What a nanobody needs to hold two helices of a Vibrio fructose phosphotransferase

The target here is protein-N(pi)-phosphohistidine--D-fructose phosphotransferase from Vibrio, possibly just one domain of it. It belongs to the bacterial machinery that takes up sugar and phosphorylates it on the way in.

Target sequence: MNIVAVTSCISGVAYTYMAAELLEQHCQQRNINVVIETQGAFGSGFTLHDEDIRNADVAVLIADGDIKGFQRFDNCRQIKTDITHFLRNQLPLLKALDEIKGMPANTVKTV

The site is mostly helical. One stretch runs from Y15 to R30, the other from L87 to K95, with N89 in a loop. Greasy residues (M18, L22, L87, L91) sit among polar and charged ones (E21, Q25, H26, Q29, R30, R88), so a binder has to satisfy both kinds. The binder is a nanobody, numbered straight along its chain, not by an antibody scheme.

Starting nanobody: QVQLVESGGGLVQAGGSLRLSCAASGFTLSNSFNYWYRQAPGKEREWVAAILYDGGIKEYADSVKGRFTISRDNAKNTVYLQMNSLKPEDTAVYYCYVVYSGDYWGQGTQVTVSA

Here is the predicted structure of the unmutated complex.
């Protein structure tokens, strides 16, 4: 399984990096390939490449606000949550990842 | 080998207190994301508290705010859950959960709160 992800938090840069690290650790244990773009108040360092998005089975969107370039994911299965909920409890997102593989293209789940 | 061992559960009357411990071996807790979850019979496991990575951020479920306190002792490599003003609704098996180069569950410790 290939995942692209965006973590975005307006009020806390540390939270976007914690969410990204937490997602990577769960993916690594499950042998899931993940590429993560972090968005912050002063922009992002790394932007997902078009190839990463085209190859993704799921887009995982962990944000406390609007995501820049959200339209990039219109053709992906999507799992949405916010930074605080994800940092507190990853189990709903992990369950959604297991479930979404069998669902129609462009399915959107919010956890 | 990573191991998590919970202790400190038991039977207590409503209004009482318990302190749960989660002793970790095989890695250092100060570099991990640490959580307490609980599961009552016939219910899904639910999140209770978190202490994140450097210990500067602590979070609690609404049902336990003001009554429960999560803490970490790095010298003992142990996470604690101090539970005060216990209610019968707090009756559950309590699990330690750690994310550090993977995710790991303890075996759980029973907490029973009598009316």
């Amino acid at each position: 399984m290939n995942i692209v992800a965006v973590t975005s938090c307006i009020s806390g840069v540390a939270y976007t990096y914690m969410a990204a690290e937490l997602l990577e650790q769960h993916c690594q244990q499950r042998n899931i390939n993940v590429v993560i773009e972090t968005q912050g108040a002063f922009g992002s360092g790394f932007t997902l490449h078009d190839e990463d998005i085209r190859n993704a089975d799921v887009a995982v969107l962990i944000a406390d606000g609007d995501i820049k370039g959200f339209q990039r994911f219109d053709n992906c299965r999507q799992i949405k949550t916010d930074i605080t909920h994800f940092l507190r409890n990853q189990l709903p997102l992990l369950k959604a990842l297991d479930e979404i593989k069998g669902m129609p293209a462009n399915t959107v789940k919010t956890v | 080998q990573v191991q998590l061992v919970e202790s400190g559960g038991g039977l207590v009357q409503a209004g009482g207190s318990l302190r749960l411990s989660c002793a970790a071996s095989g890695f250092t807790l100060s570099n991990s994301f640490n959580y307490w979850y609980r599961q009552a019979p016939g219910k899904e496991r639910e999140w209770v508290a978190a202490i994140l990575y450097d210990g500067g951020i602590k979070e609690y479920a609404d049902s336990v705010k003001g009554r429960f306190t999560i803490s970490r002792d790095n010298a003992k490599n142990t996470v604690y859950l101090q539970m005060n003003s216990l209610k019968p609704e707090d009756t559950a098996v309590y699990y330690c959960y750690v994310v550090y180069s993977g995710d790991y569950w303890g075996q759980g410790t029973q907490v029973t709160v009598s009316a």

Structures and binding changes alike are computed; nobody has measured them. Each mutant below is compared with the baseline, meaning the best design so far, and replaces it only if predicted to bind better.

If F33V and L52I are made along with Y100T, the binder is predicted to bind the target far worse. In the baseline, F33 in CDR1 lies against target M18, E21 and L22, L52 in CDR2 touches L87, and Y100 in CDR3 only grazes Q25. The model gives no reliable placement for the mutant, so its new contacts can't be read. Valine is smaller than phenylalanine and probably fills the greasy patch less well.

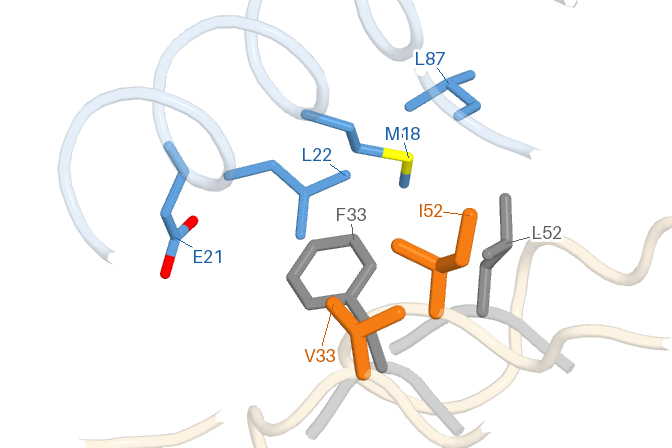
Close-up of F33V and L52I, with old side chains in gray, new ones in orange and target residues M18, E21, L22 and L87 in blue. Dashes in these pictures mark polar contacts in a single prediction; only those that persist from model to model count as bonds in the text.

Predicted binding to the target under E59R plus Y100E is severely impaired. E59, in CDR2, forms a salt bridge with target R88 in the baseline. Arginine reverses that charge, and two positive groups would be expected to repel. Again the model can't settle on a bound arrangement, and Y100E may share the blame.

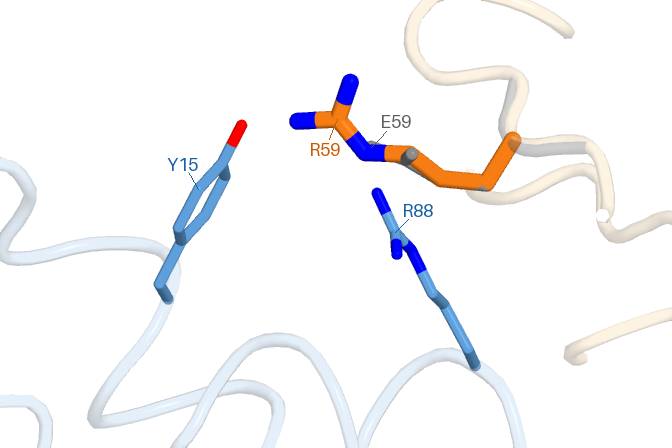
Close-up of E59R laid onto the earlier design's pose, with target residues Y15 and R88.

Y53L, E59I and D103A together are predicted to weaken binding, plainly but not drastically. This time the contacts are readable. L53 in CDR2 now rests on target M18, where Y53 only brushed E21. I59 still lies on R88 but has no salt bridge, and A103 in CDR3 keeps only the backbone hydrogen bond to Q29, losing D103's salt bridge with R30. The likely reason is that two charge pairs are gone and one greasy contact doesn't make up for them.

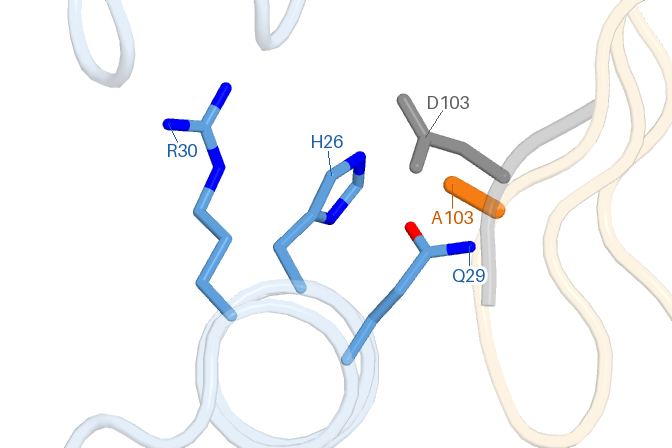
Close-up of D103A, with target residues H26, Q29 and R30.

What F33E, Y35F and Y100W do to binding, by prediction, is weaken it greatly. Y35 in CDR1 hydrogen-bonds to the backbone of target L87 and to Q90, and lies against R88. Phenylalanine keeps the ring but lacks the hydroxyl those bonds need. F33E also puts a negative charge where F33 met M18, E21 and L22. With no dependable model of the complex, the substitutions can't be told apart.

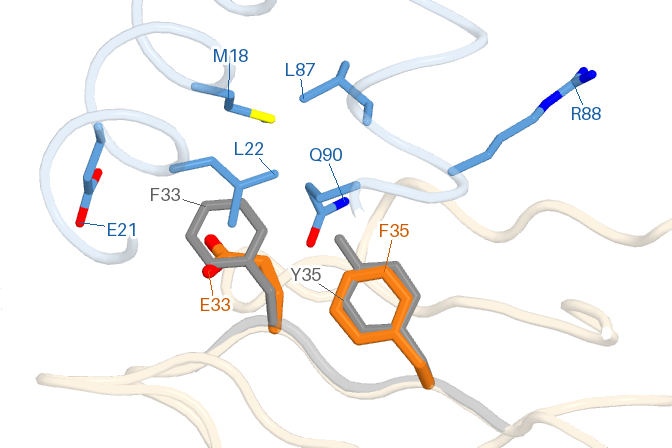
Close-up of Y35F and F33E laid onto the earlier design's pose, with target residues M18, E21, L22, L87, R88 and Q90.

If Y53W, S101Y and D103R are made, the binder is expected to bind the target far worse. D103 pairs with target R30 in the baseline and hydrogen-bonds to Q29, while S101 uses its backbone to bond to Q25. Arginine at 103 would set like charges against each other, which probably hurts. The other two add bulk, and with the binding pose uncertain their shares stay unknown.

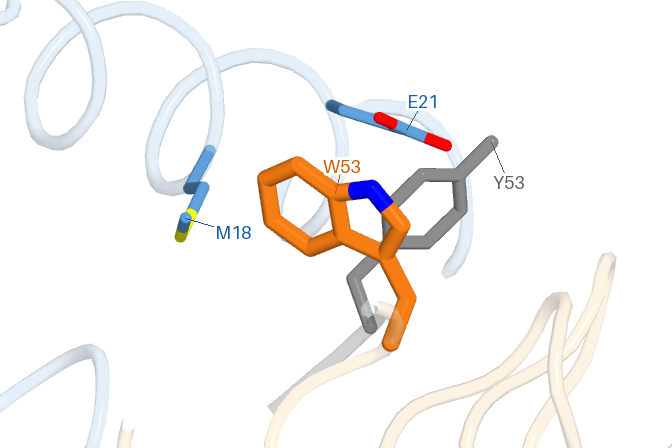
Close-up of Y53W laid onto the earlier design's pose, with target residues M18 and E21.

Predicted binding to the target under F33Y, Y35K and D103N is badly impaired. Y35K replaces an aromatic ring lying on target R88 with a positive charge, a poor neighbor for an arginine. D103N also removes the negative charge facing R30, and F33Y adds a hydroxyl in a largely greasy spot. The mutant's own contacts can't be trusted, so this is a reading of what the baseline stood to lose.

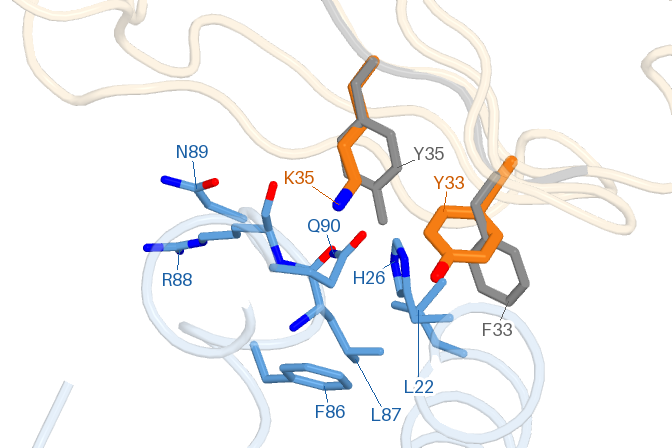
Close-up of F33Y and Y35K laid onto the earlier design's pose, with target residues L22, H26, F86, L87, R88, N89 and Q90.

I57F with S101G is predicted to improve binding, so this mutant becomes the new baseline. In CDR2, I57 touched target Y15 and M18; F57 touches Y15 and L87 instead. In CDR3, G101 keeps the hydrogen bond to Q25, as it can, because the backbone makes it. The larger aromatic ring may be what reaches L87, but the two substitutions were never separated.

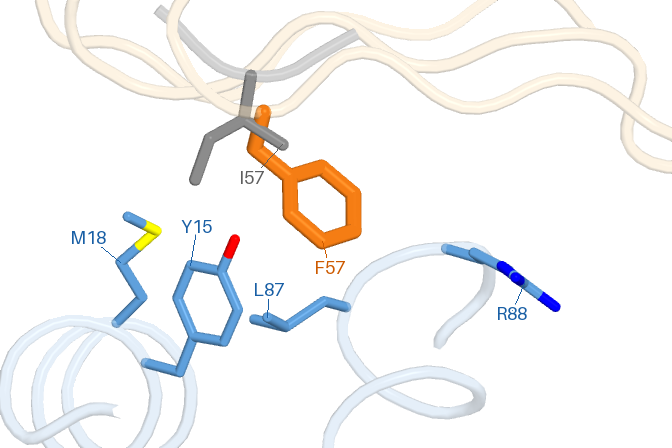
Close-up of I57F, with target residues Y15, M18, L87 and R88.

What G55I, F57P and D103E do to binding is strengthen it, according to the model, and all three carry forward into the baseline. The contacts don't explain why. P57 only skims target Y15, I55 in CDR2 has no steady contact, and F33 loses its touch on E21. E103 keeps the salt bridge with R30 and the backbone hydrogen bond to Q29, though not the side-chain bond to Q29. Glutamate has the same charge as aspartate, which presumably is why the pairing with R30 survives.

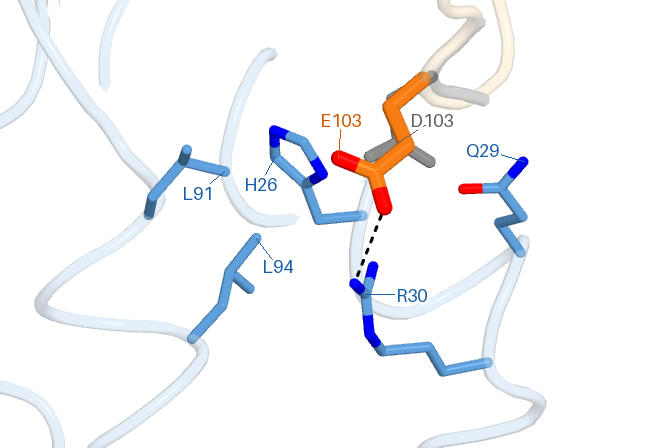
Close-up of D103E, with target residues H26, Q29, R30, L91 and L94.

If Y35L, I55L and P57I are made, the binder is predicted to bind the target far worse. Y35 still holds the backbone of target L87 and the side chain of Q90 in the baseline, and leucine can't form hydrogen bonds through its side chain. That is the likeliest weakness, though P57I also undoes part of the previous gain. No credible arrangement comes out of the model to check either idea.

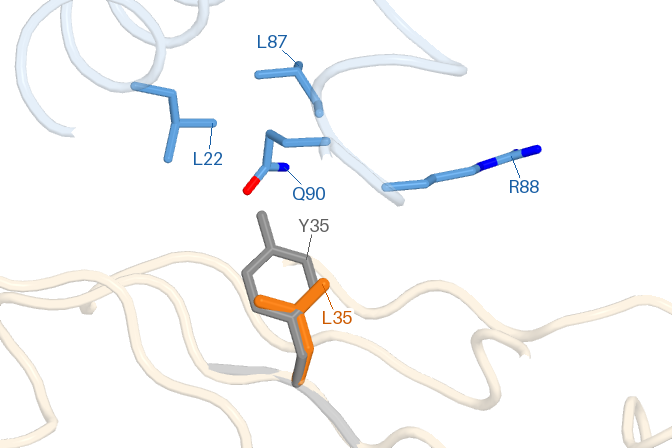
Close-up of Y35L laid onto the earlier design's pose, with target residues L22, L87, R88 and Q90.

Predicted binding to the target under E59P, G101S and G102I is strongly impaired, even though some contacts are gained. Y53 now hydrogen-bonds to target E21 and rests on it, I102 in CDR3 leans on Q29, and S101 keeps the backbone bond to Q25. P59 still touches R88 but has no charge to pair with it. Losing that salt bridge is a reasonable suspect, with the bulk added at 102 another possibility.

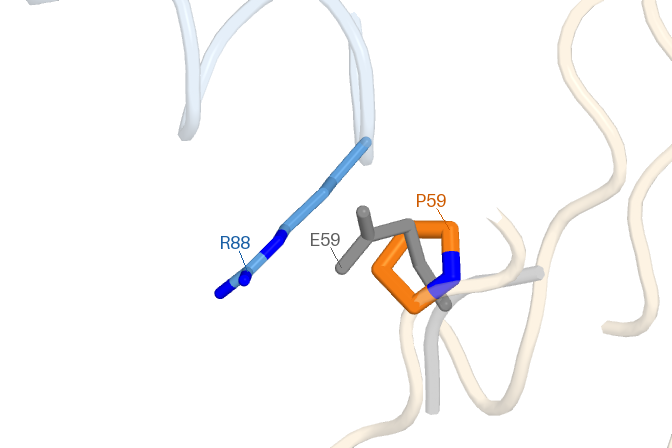
Close-up of E59P, with target residue R88.

L29V, Y53G and Y100I together are predicted to improve binding, and the mutant takes over as the baseline. None of the three new side chains does much directly: V29 in CDR1 and G53 have no steady contact, and I100 only grazes target Q25, as Y100 did. The changes show up elsewhere, with F33 touching E21 again and Y97 in CDR3 now resting on L91. Those gains may help, but which substitution brings them about can't be said.

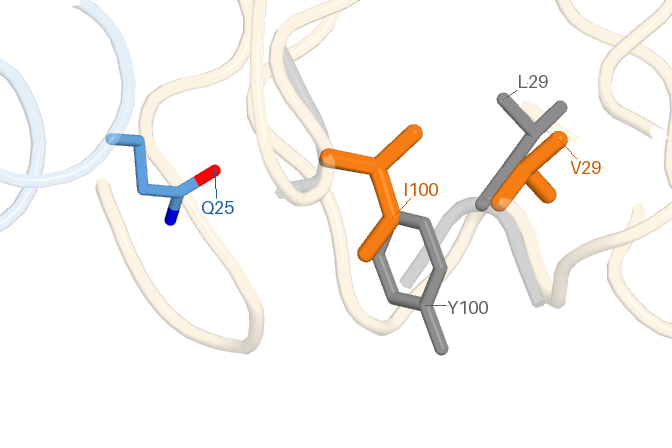
Close-up of Y100I and L29V, with target residue Q25.

What L52F, G101N and G102F do to binding, by prediction, is weaken it greatly. F52 still touches target L87, N101 keeps the backbone bond to Q25, and both F102 and E103 now lie against Q29. Against that, Y97 loses L91. The contact list alone doesn't account for so large a drop; crowding from the bulky ring at 102, where glycine was, is one plausible cause.

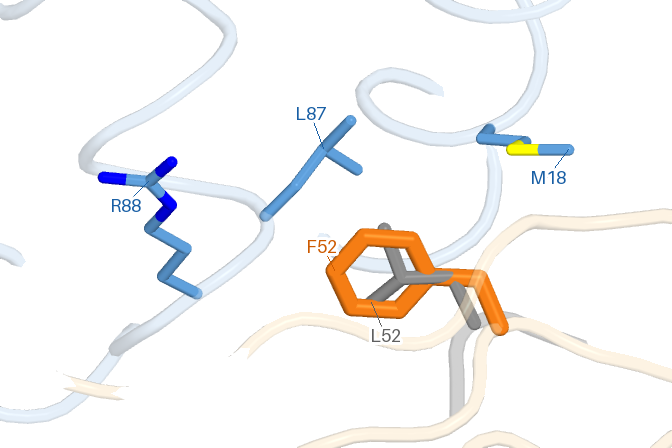
Close-up of L52F, with target residues M18, L87 and R88.

If P57L, Y97S and V99K are made, the binder is expected to bind the target far worse. V99 in CDR3 nestles against target L22, Q25 and H26, and Y97 covers L91. Lysine brings a charge next to greasy L22, while serine is too small to replace a tyrosine ring. Either could be costly, and the model offers no firm pose that would separate them from P57L.

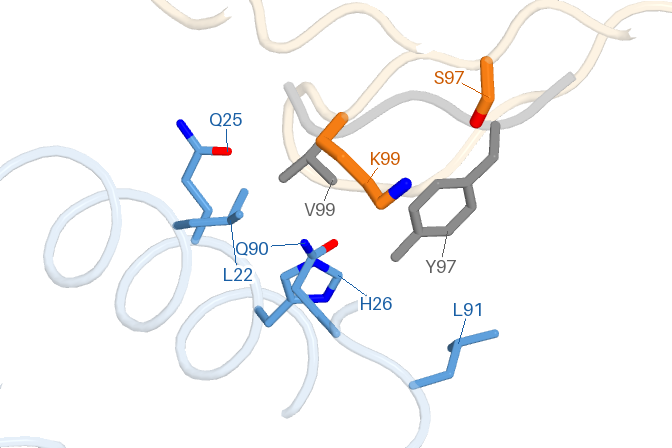
Close-up of V99K and Y97S, with target residues L22, Q25, H26, Q90 and L91.

Predicted binding to the target under V99A and Y104S is heavily impaired. Alanine is still nonpolar but smaller than valine, so it probably covers L22, Q25 and H26 less fully. Y104, also in CDR3, makes only marginal contact with target Q29 in the baseline, so its loss looks less telling, though it can't be ruled out. The mutant's placement is too uncertain to show what remains.

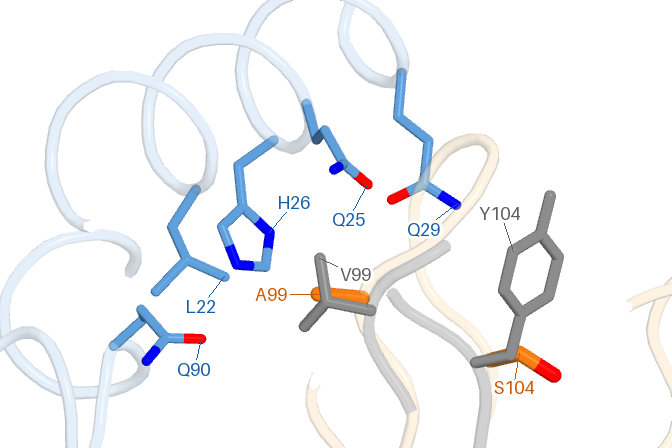
Close-up of V99A and Y104S laid onto the earlier design's pose, with target residues L22, Q25, H26, Q29 and Q90.

F33Y with Y35Q is predicted to weaken binding by a wide margin. Glutamine can hydrogen-bond, but it has no aromatic ring to lay on target R88, so polarity alone is probably not enough at 35. F33Y is present too, putting a hydroxyl near M18 and L22, and without a trustworthy pose the two effects stay tangled.

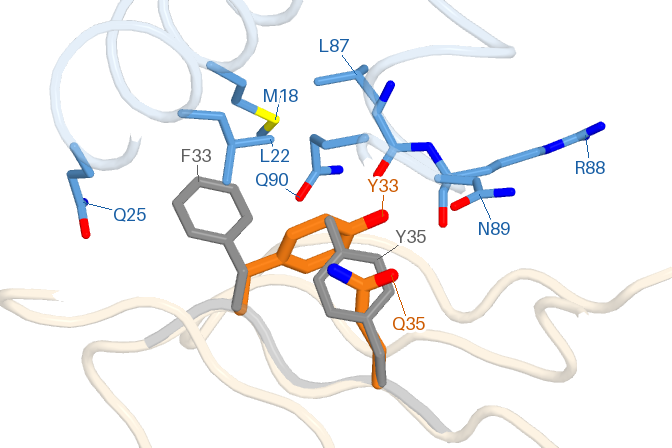
Close-up of F33Y and Y35Q laid onto the earlier design's pose, with target residues M18, L22, Q25, L87, R88, N89 and Q90.

What V99Q and G101Y do to binding, by prediction, is weaken it greatly. Q99 still touches target L22 and H26 but not Q25, and Y101 loses the backbone hydrogen bond to Q25. E103 picks up a hydrogen bond to H26 and contact with Q29, while F33 drops E21 and Y97 drops L91. The bulk of tyrosine at 101 may push the loop off Q25, but V99Q could matter as much.

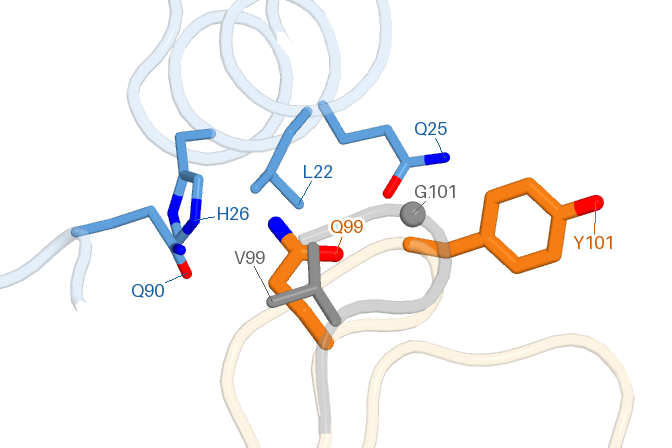
Close-up of V99Q and G101Y, with target residues L22, Q25, H26 and Q90.

If F33G and Y97F are made, the binder is predicted to bind the target far worse. G33 has no side chain to cover target M18, E21 and L22, and that whole contact disappears, which is the likeliest cause. F97 keeps an aromatic ring but touches H26 instead of L91. The baseline stands.

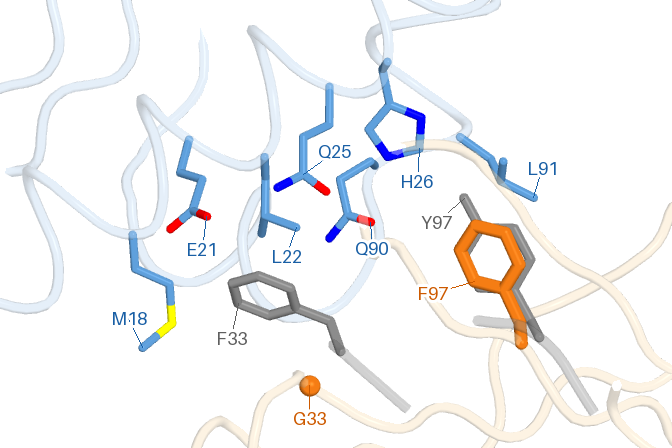
Close-up of F33G and Y97F, with target residues M18, E21, L22, Q25, H26, Q90 and L91.

That leaves the mutant with L29V, Y53G and Y100I as the best design overall. It also carries G55I, I57P, S101G and D103E from earlier rounds, and is predicted to bind far better than the starting nanobody.

Best design: QVQLVESGGGLVQAGGSLRLSCAASGFTVSNSFNYWYRQAPGKEREWVAAILGDIGPKEYADSVKGRFTISRDNAKNTVYLQMNSLKPEDTAVYYCYVVIGGEYWGQGTQVTVSA

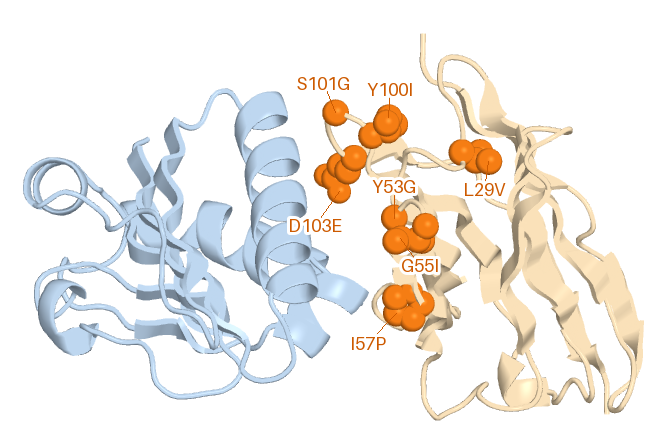
The whole final complex, with the target in pale blue, the binder in pale orange and the side chains that differ from the start as orange spheres.

So what does this target want from a binder? The predictions favor a large, purely greasy aromatic at 33, set against M18, E21 and L22; valine, glutamate, tyrosine and glycine all came with large predicted losses. At 35 they favor tyrosine, which offers a ring for R88 and a hydroxyl for L87's backbone and Q90. Phenylalanine, lysine, leucine and glutamine each lack one or both.

Charge matters at the edges. Position 59 wants a negative side chain for R88, and 103 wants one for R30, where glutamate serves as well as aspartate or possibly better. Avoid positive charge at either. At 99, keep valine against L22, Q25 and H26, since smaller, polar and charged replacements all fared badly. Tyrosine at 97, over L91, and leucine at 52, on L87, also look worth keeping.

At 101 the backbone does the work, so glycine is fine and tyrosine is a risk; at 102, avoid bulk. Positions 53, 55, 57 and 100 touch little in the best design, yet changes there accompanied predicted gains, so few contacts doesn't mean free to change. Y37, W47 and W105 contact the second helical stretch and were never varied, so leaving them alone is the cautious choice. Nearly all of this comes from substitutions made together, so treat each position's lesson as a strong hint, not an isolated effect.